Our starting design was a 75-residue minibinder with three helices, lying against the RusA family crossover junction endodeoxyribonuclease of Chlorobium phaeovibrioides. Every structure and binding outcome here came from computation, and none was measured.

The target: MHYEFLIPGTPQALKRHRTYRFGNKNINVDPSSAAKENFLLQALEHRPPEPLREALAVTLQFCFARPKSHFRGKSSTRLKADAPHWHTGRPDVDNLQKFIMDSLNGTFWHDDSCIASIKAEKIYHAVPGIHIRIEAASDPSVSSNRTEP

The starting design: GEEEILREAFQSALYRLLKTLSNMDEFMRKVEEFLDEVGLTDPKKRAKLKKEARKRFERLLRYREEREERRRESQ

Predicted starting complex, target first:
């Protein structure tokens, strides 16, 4: 099992939930919900027929557009020699990861608990977007080359 | 104001329902429950929000249907 796709657009981080009072009831509100809906609509064409239930390995790469300062002079294609590869500003990678997990939970996998491993990176790229790879987690107990210390 | 807060709460609830439900009747029942929960009684405002919710769910169902047809054609 293997899913790999790109969702274009600047990566969004999950915002903190807020609670509002309506009469005698407290309603918990997710201010990221509009962004998550837009993301989900773009992701739906890649959705598995049923939410995945097996152990999953997920790889996320958050691609941010390069600022003008990364380019030589007024060029939009020629990078400075010291232009960074890694994005080390805000948003934080953990909040970007949470946005994806919240967006795909229940639709791509039945529950986040299925994710046995997850790798997330922030990088600069010519085109902003989120690369997502979902695979069955490897079971080391089936490898005949496995050795115990 | 109150209208802005209601709007944000509606968007948040709608997203959860759009994501998890595949049946229009169940979806609309849950929308009604939300409107009751927040104490919205104005029939005109309720009708407007319900119409919006139905339209967005129909769009989502259409996206699912169109994606399914494209997958079949590419096989």
């Amino acid at each position: 099992m293997h899913y790999e796709f790109l969702i274009p657009g600047t990566p969004q981080a999950l915002k903190r939930h807020r609670t509002y009072r309506f009469g005698n009831k407290n309603i918990n509100v997710d201010p990221s919900s509009a962004a998550k809906e837009n993301f989900l609509l773009q992701a739906l064409e890649h959705r598995p027929p049923e939410p995945l239930r097996e152990a999953l390995a997920v790889t996320l790469q958050f691609c941010f557009a390069r600022p003008k300062s990364h380019f030589r002079g007024k060029s939009s294609t020629r990078l400075k020699a010291d232009a960074p590869h890694w994005h080390t500003g805000r948003p934080d990678v953990d909040n970007l990861q949470k946005f994806i997990m919240d967006s795909l939970n229940g639709t791509f996998w039945h529950d986040d608990s299925c994710i046995a491993s997850i790798k997330a990176e922030k990088i600069y790229h010519a085109v902003p977007g989120i690369h997502i790879r979902i695979e069955a987690a490897s079971d080391p107990s089936v490898s005949s080359n496995r050795t115990e210390p | 104001g109150e209208e802005e807060i209601l709007r944000e709460a509606f968007q948040s609830a709608l997203y959860r329902l759009l994501k998890t439900l595949s049946n229009m009747d169940e979806f609309m029942r849950k929308v009604e429950e939300f409107l009751d929960e927040v104490g919205l009684t104005d029939p005109k405002k309720r009708a407007k929000l319900k119409k919006e919710a139905r339209k967005r769910f129909e769009r989502l169902l259409r996206y699912r249907e169109e994606r399914e047809e494209r997958r079949r054609e590419s096989q």

The binder's first helix ran from the target's strand residues Tyr20, Phe22 and Val29, past its helix around Glu37, to the backbone near Ser103. The second helix touched the strands, while the third followed the target's helix toward Glu45 and the loop at Arg47. Each mutant was built on the working design, the best so far, and compared with it.

## Mutant 1: S12Q + R64L

The complex with S12Q + R64L was predicted to bind far less tightly than the starting design. The binder's Ser12 had nestled against target Val29 and hydrogen-bonded to the backbone of Asp30, while its Arg64 sat near the like-charged target Arg47. No reliable arrangement emerged for the mutant, so neither mutation could be singled out.

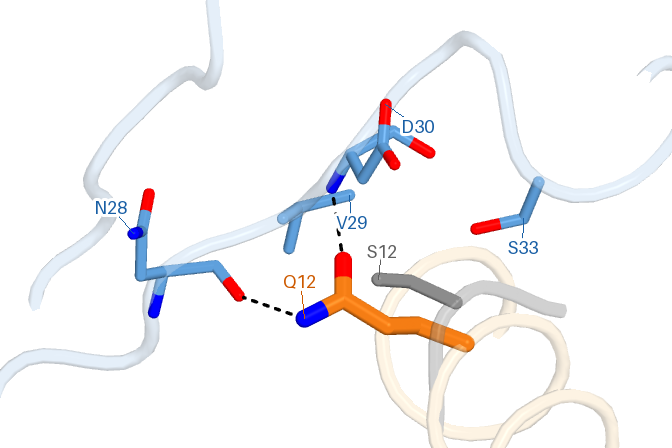
S12Q beside target Asn28, Val29, Asp30 and Ser33, with the old side chain gray, the new one orange and target residues blue. The close-ups each come from a single predicted structure, whose polar contacts are dashed; only those that persist from model to model count as bonds in the text.

## Mutant 2: Y15F + R64L

Taken as a pair, Y15F + R64L appeared to strongly disfavor predicted binding. Binder Phe15 kept the tyrosine's contacts and added target Leu40, and binder Leu64 met target Leu44. However, binder Lys19 lost its hydrogen bond to target Ser103, and binder Arg70 its salt bridge to target Glu45. R64L, common to both losses, was a suspect, though untested alone.

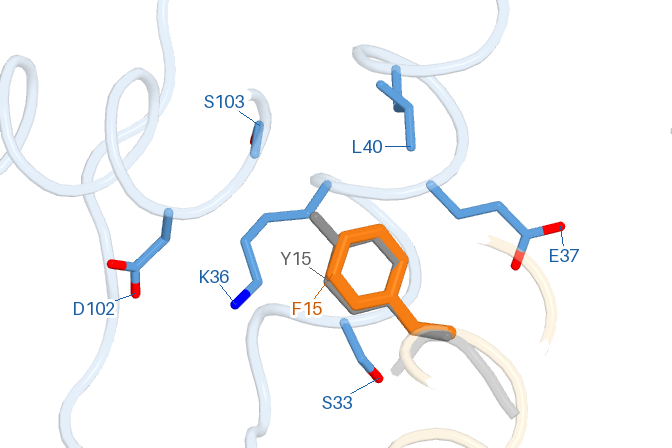
Y15F among target Ser33, Lys36, Glu37 and Leu40.

## Mutant 3: A9S + R16P + K19G

Judged against the working design, A9S + R16P + K19G greatly diminished predicted binding, leaving no trustworthy pose. Binder Ala9 had touched target Phe22, and binder Lys19 had hydrogen-bonded to the backbone of target Asp102, Ser103 and Asn105. Glycine cannot reach those groups, and proline at binder position 16, which had no steady contact, may have disrupted the helix.

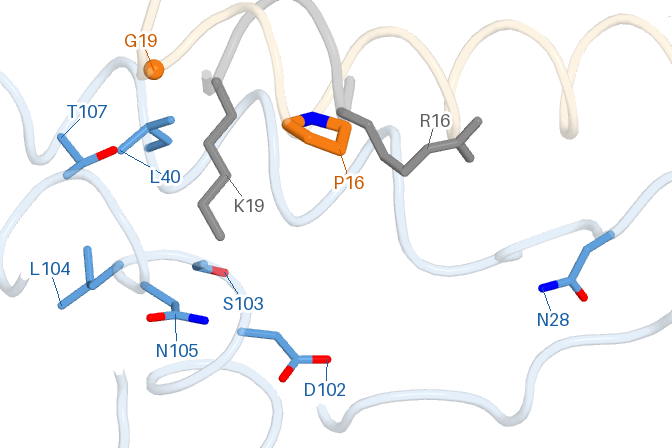
K19G and R16P with target Asn28, Leu40, Asp102, Ser103 and Asn105.

## Mutant 4: K19R + R56Q

For K19R + R56Q, the computed verdict was a loss. Binder Arg19 still bonded to the backbone of target Ser103 and Asn105, but gave up Asp102, Leu40 and Thr107. Binder Gln56, being neutral, could not keep the salt bridge to target Glu37. Lysine's compact charged tip may fit those backbone carbonyls better, though either mutation could have been responsible.

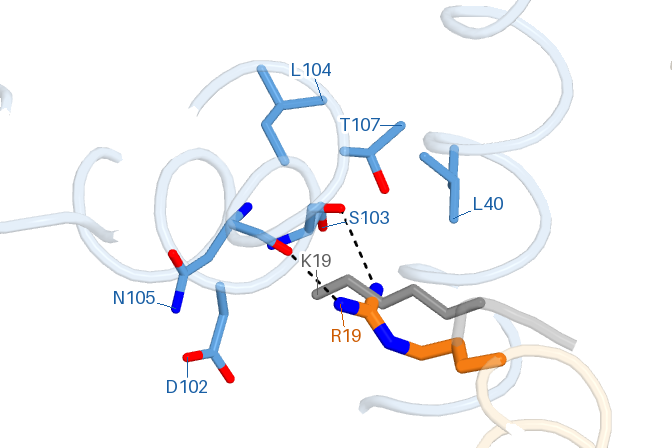
K19R near target Leu40, Asp102, Ser103, Asn105 and Thr107.

## Mutant 5: E8R + F34S

With the working design as baseline, E8R + F34S sharply lowered predicted affinity, and no dependable complex formed. Binder Glu8 had hydrogen-bonded to target Tyr20, and arginine reversed its charge. Binder Phe34 had only grazed target Ile27, so any harm from serine there might have come through the binder's own fold.

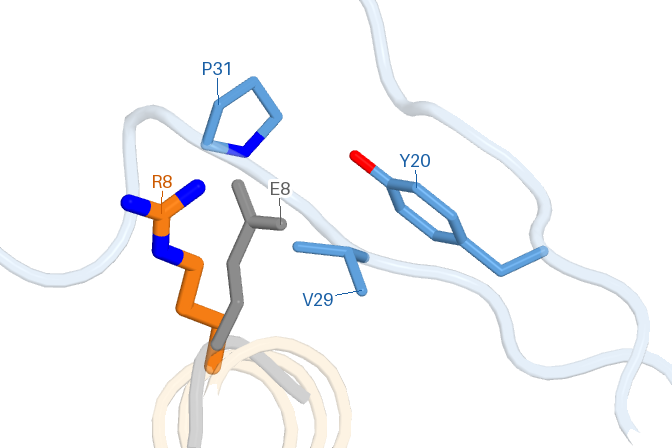
E8R beside target Tyr20, Val29 and Pro31.

## Mutant 6: R64D + R70W

The R64D + R70W mutant had a predicted affinity similar to the working design's. Binder Asp64 turned a repulsion with target Arg47 into a salt bridge, while binder Trp70 gave up the salt bridge to target Glu45. The two may have offset each other, and we kept neither.

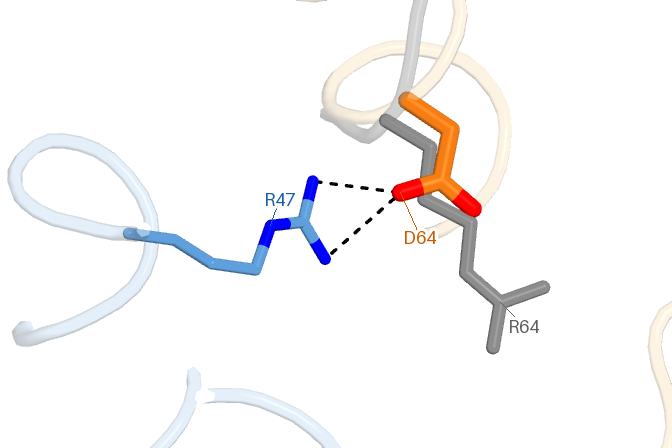
R64D and target Arg47, with the old binder laid onto the new pose.

## Mutant 7: S12M + V38I

The complex with S12M + V38I was expected to bind far less tightly, and its placement was uncertain. Methionine could not supply the side-chain hydrogen bond that binder Ser12 made to the backbone of target Asp30. Isoleucine also added bulk where binder Val38 met target Phe22, so the blame remained open.

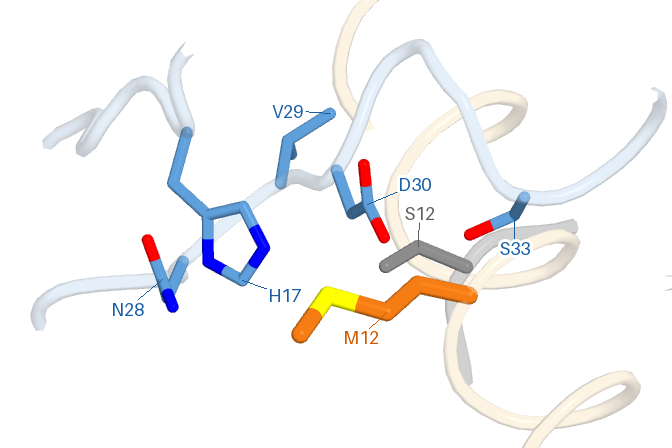
S12M near target His17, Asn28, Val29, Asp30 and Ser33.

## Mutant 8: I5M + Y15F + R16K

Together, I5M + Y15F + R16K appeared neutral for predicted binding, and were not retained. Binder Met5 kept target Tyr20 but left Phe22, and binder Lys16 only brushed target Asn28. Binder Phe15 lay against target Ser33, Lys36 and Glu37 as tyrosine had, suggesting that the ring mattered more than the hydroxyl.

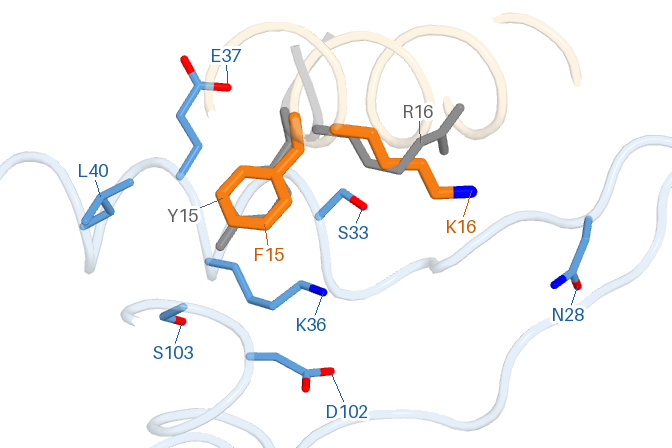
Y15F and R16K with target Asn28, Ser33, Lys36 and Glu37.

## Mutant 9: Q11Y + K19Y

Against the working design, Q11Y + K19Y conferred much weaker predicted binding, with no credible pose. Binder Gln11 had hydrogen-bonded to target Glu37, and binder Lys19 to the backbone around target Ser103. Rigid aromatic rings probably matched one or both polar sites poorly.

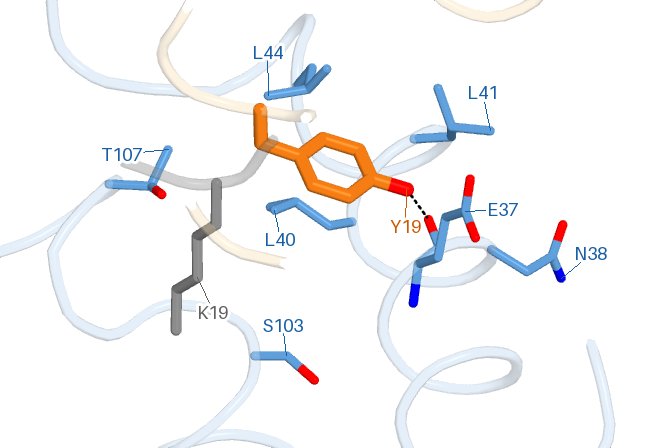
K19Y near target Glu37, Leu40, Leu41, Ser103 and Thr107.

## Mutant 10: Y15R + E37Q

The computed verdict on Y15R + E37Q was a heavy loss, without a settled complex. Arginine replaced the ring at binder position 15 with a positive charge near target Lys36, plausibly an unfavorable exchange. The binder's own Glu37, which had rested against target Lys25 and Ile27, lost its charge at the same time.

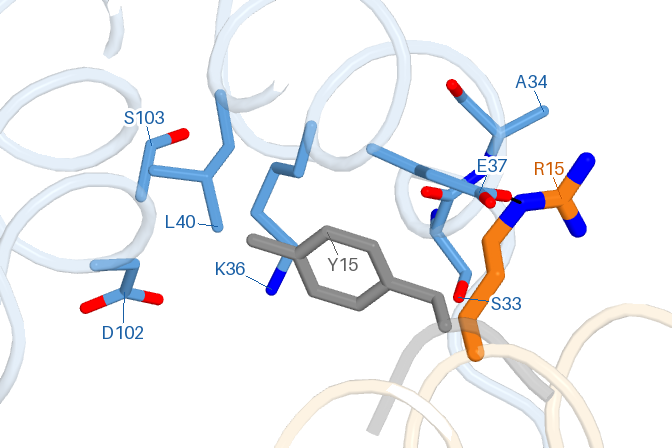
Y15R among target Ser33, Lys36, Glu37 and Leu40.

## Mutant 11: L60Y + R67T

Relative to the working design, L60Y + R67T raised predicted affinity. Binder Leu60 had hardly reached target Leu41, whereas tyrosine settled against it. Binder Thr67 surrendered the salt bridge to target Glu45, but touched Leu44 and Glu45 and hydrogen-bonded to Arg47. Binder Arg64 also gained contacts with target Leu44 and Arg47. The third helix seemed to fit more closely, and this became the working design.

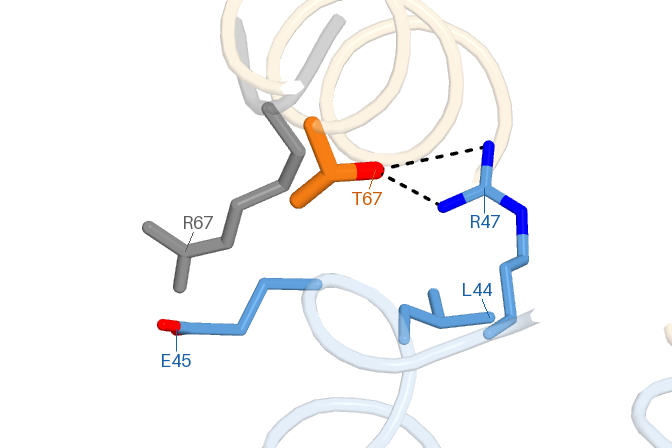
R67T beside target Leu44, Glu45 and Arg47.

## Mutant 12: Y63V + R71F

For Y63V + R71F, predicted affinity was about level with the working design. Binder Val63 lost a hydrogen bond to the backbone of target Leu41 but still covered Leu41 and Leu44, and binder Phe71 leaned on target Arg47. Nonpolar contact apparently sufficed at position 63. Neither mutation was carried forward.

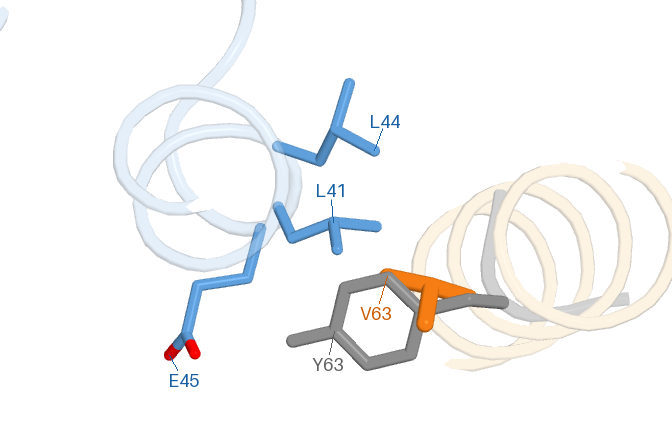
Y63V facing target Leu41, Leu44 and Glu45.

## Mutant 13: S12R + R71Y

The complex with S12R + R71Y was modelled as binding far less tightly, with no reliable pose. Binder Arg71 had only skimmed the target's Arg47 loop, and a ring there had just been tolerated. Suspicion therefore fell on binder Arg12, perhaps too bulky or too charged for the site beside target Val29 and Asp30.

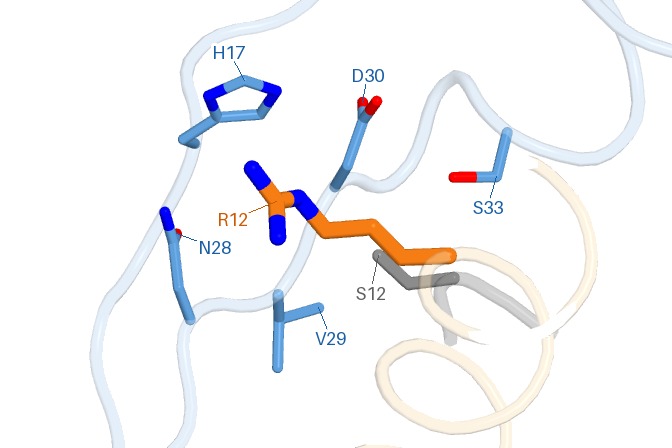
S12R near target His17, Asn28, Val29, Asp30 and Ser33.

## Mutant 14: F34V + R71Q

In combination, F34V + R71Q appeared to strongly disfavor computed binding. Binder Gln71 gained a hydrogen bond to the backbone of target Arg47, but binder Val34 made no steady contact, and binder Glu8 lost target Arg18, Tyr20 and Pro31. Shrinking Phe34 may have shifted the binder's helices, though the local contacts did not explain the loss.

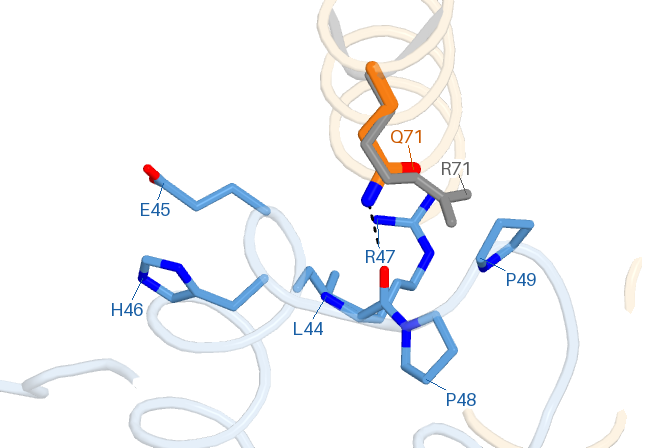
R71Q alongside target Glu45, Arg47, Pro48 and Pro49.

## Mutant 15: Q11F + E37N

Judged against the working design, Q11F + E37N greatly reduced predicted binding. Binder Phe11 abandoned target Ala34 and Glu37 and only grazed Ser33, while binder Asn37 let go of target Lys25 and Ile27. Binder Glu8 again lost its partners, suggesting a looser hold on the target's strands.

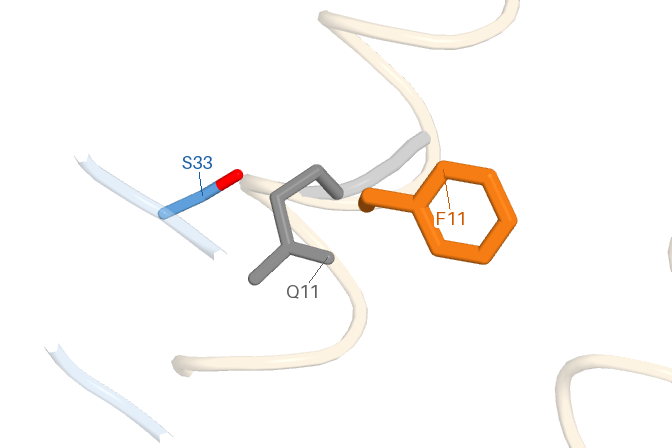
Q11F and target Ser33, with the old binder laid onto the new pose.

## Mutant 16: E2P + Q11N

For E2P + Q11N, the computed verdict was a gain. Binder position 2 made no steady contact before or after, and proline is often tolerated at a helix's start. The shorter binder Asn11 kept target Ala34 but released Glu37, which gained a salt bridge from binder Arg59. Binder Tyr15 also reached the backbone of target Asp102. That rearrangement may have helped, and both mutations joined the working design.

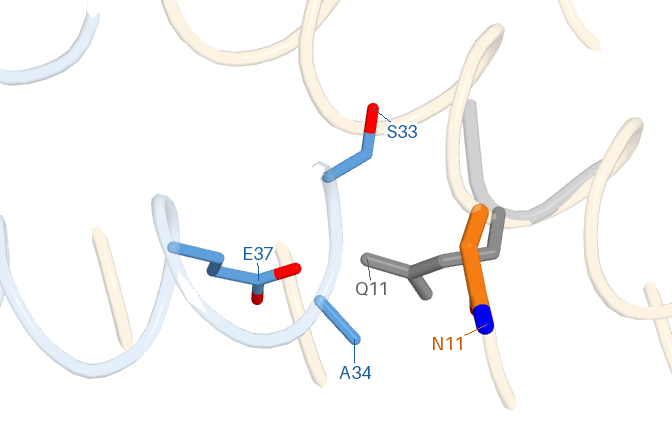
Q11N beside target Ser33, Ala34 and Glu37.

## Mutant 17: I5Q + S12Q + Y15F

From that new baseline, I5Q + S12Q + Y15F raised predicted affinity. Binder Gln12 hydrogen-bonded to the backbone of target Asn28 as well as Asp30, plausibly through its longer reach. Binder Gln5 kept target Tyr20, while binder Leu6 took over the contact with Phe22. Binder Phe15 stayed against target Lys36 and Glu37 but lost the Asp102 bond. All three were kept, although S12Q and Y15F had each appeared in a heavy loss with R64L.

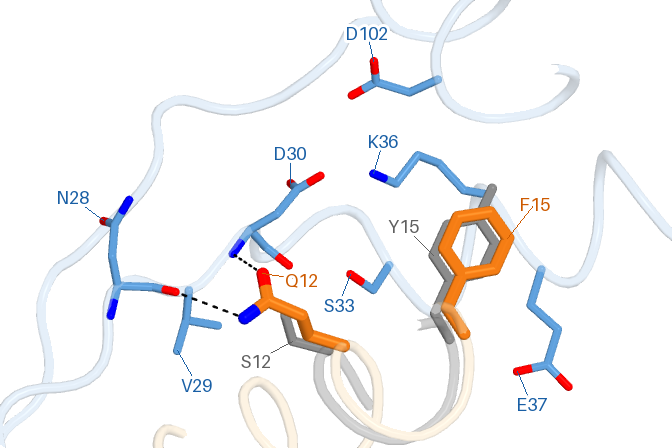
Y15F and S12Q with target Asn28, Val29, Asp30, Lys36 and Glu37.

## Mutant 18: Q12W + L18V

The Q12W + L18V mutant had far lower predicted affinity than the working design. Binder Trp12 spread over target His17, Val29, Asp30 and Ser33, but lost the backbone hydrogen bonds. Binder Val18 fell short of target Glu37, which also lost its salt bridge from binder Arg59. Added surface apparently could not replace those interactions.

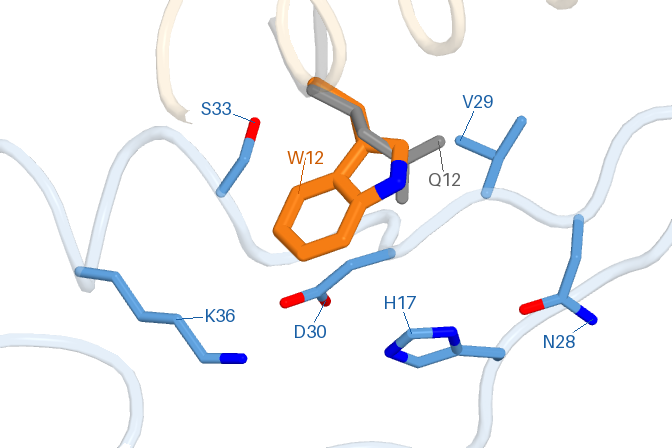
Q12W among target His17, Asn28, Val29, Asp30 and Ser33.

## Mutant 19: F15G + L18Y + E68M

The complex with F15G + L18Y + E68M was predicted to bind far less tightly. Binder Tyr18 still met target Glu37, but binder Gly15 made no steady contact, and binder Met68 forfeited a salt bridge to target Arg47. Binder Lys19 also lost target Leu40, Asp102 and Asn105, hinting that the ring at position 15 had helped position it.

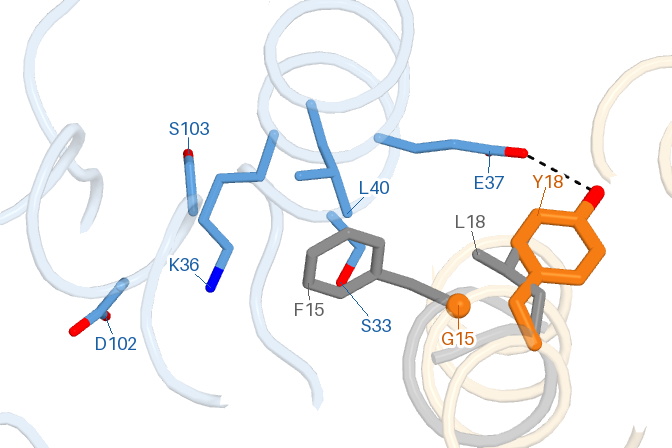
F15G and L18Y near target Lys36, Glu37, Leu40 and Asp102.

## What the predictions favored

The best design overall was mutant 17, carrying E2P + I5Q + Q11N + S12Q + Y15F + L60Y + R67T. It was predicted to bind far better than the start, with a confidently modelled interface.

Its sequence: GPEEQLREAFNQALFRLLKTLSNMDEFMRKVEEFLDEVGLTDPKKRAKLKKEARKRFERYLRYREETEERRRESQ

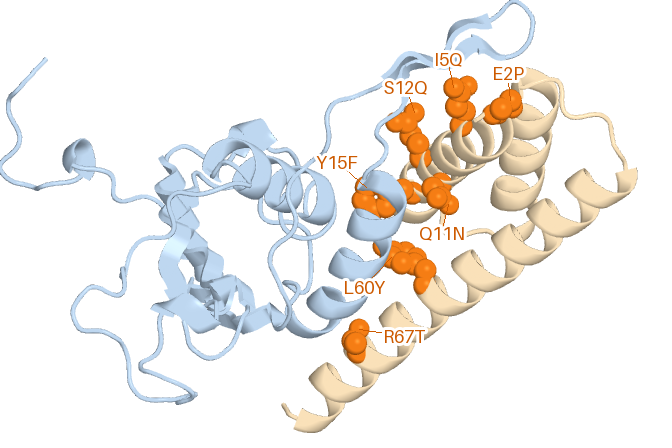
The whole final complex, with the target pale blue, the binder pale orange and side chains differing from the start as orange spheres.

Mutations always came in groups, so these preferences remained inferences. On the binder's first helix, the predictions favored Glu8 facing target Tyr20, a modest amide at 11, and a neutral hydrogen-bond donor at 12, glutamine or serine, for the backbone around target Asp30. They also favored an aromatic ring at 15 against target Lys36 and Glu37, and Lys19 reaching the backbone of target Asp102 and Asn105.

On the third helix, the best design covered target Leu40, Leu41 and Leu44 with Tyr60, helped by Tyr63 and Thr67. Its Arg56 and Arg59 paired with target Glu37, and its Thr67 and Glu68 engaged target Arg47.

The binder changes to avoid were those found only in predicted losses: rings at 11; methionine, arginine or tryptophan at 12; arginine or glycine at 15; leucine at 64; and the replacements tried for Glu8, Leu18, Lys19, Phe34 and the binder's own Glu37.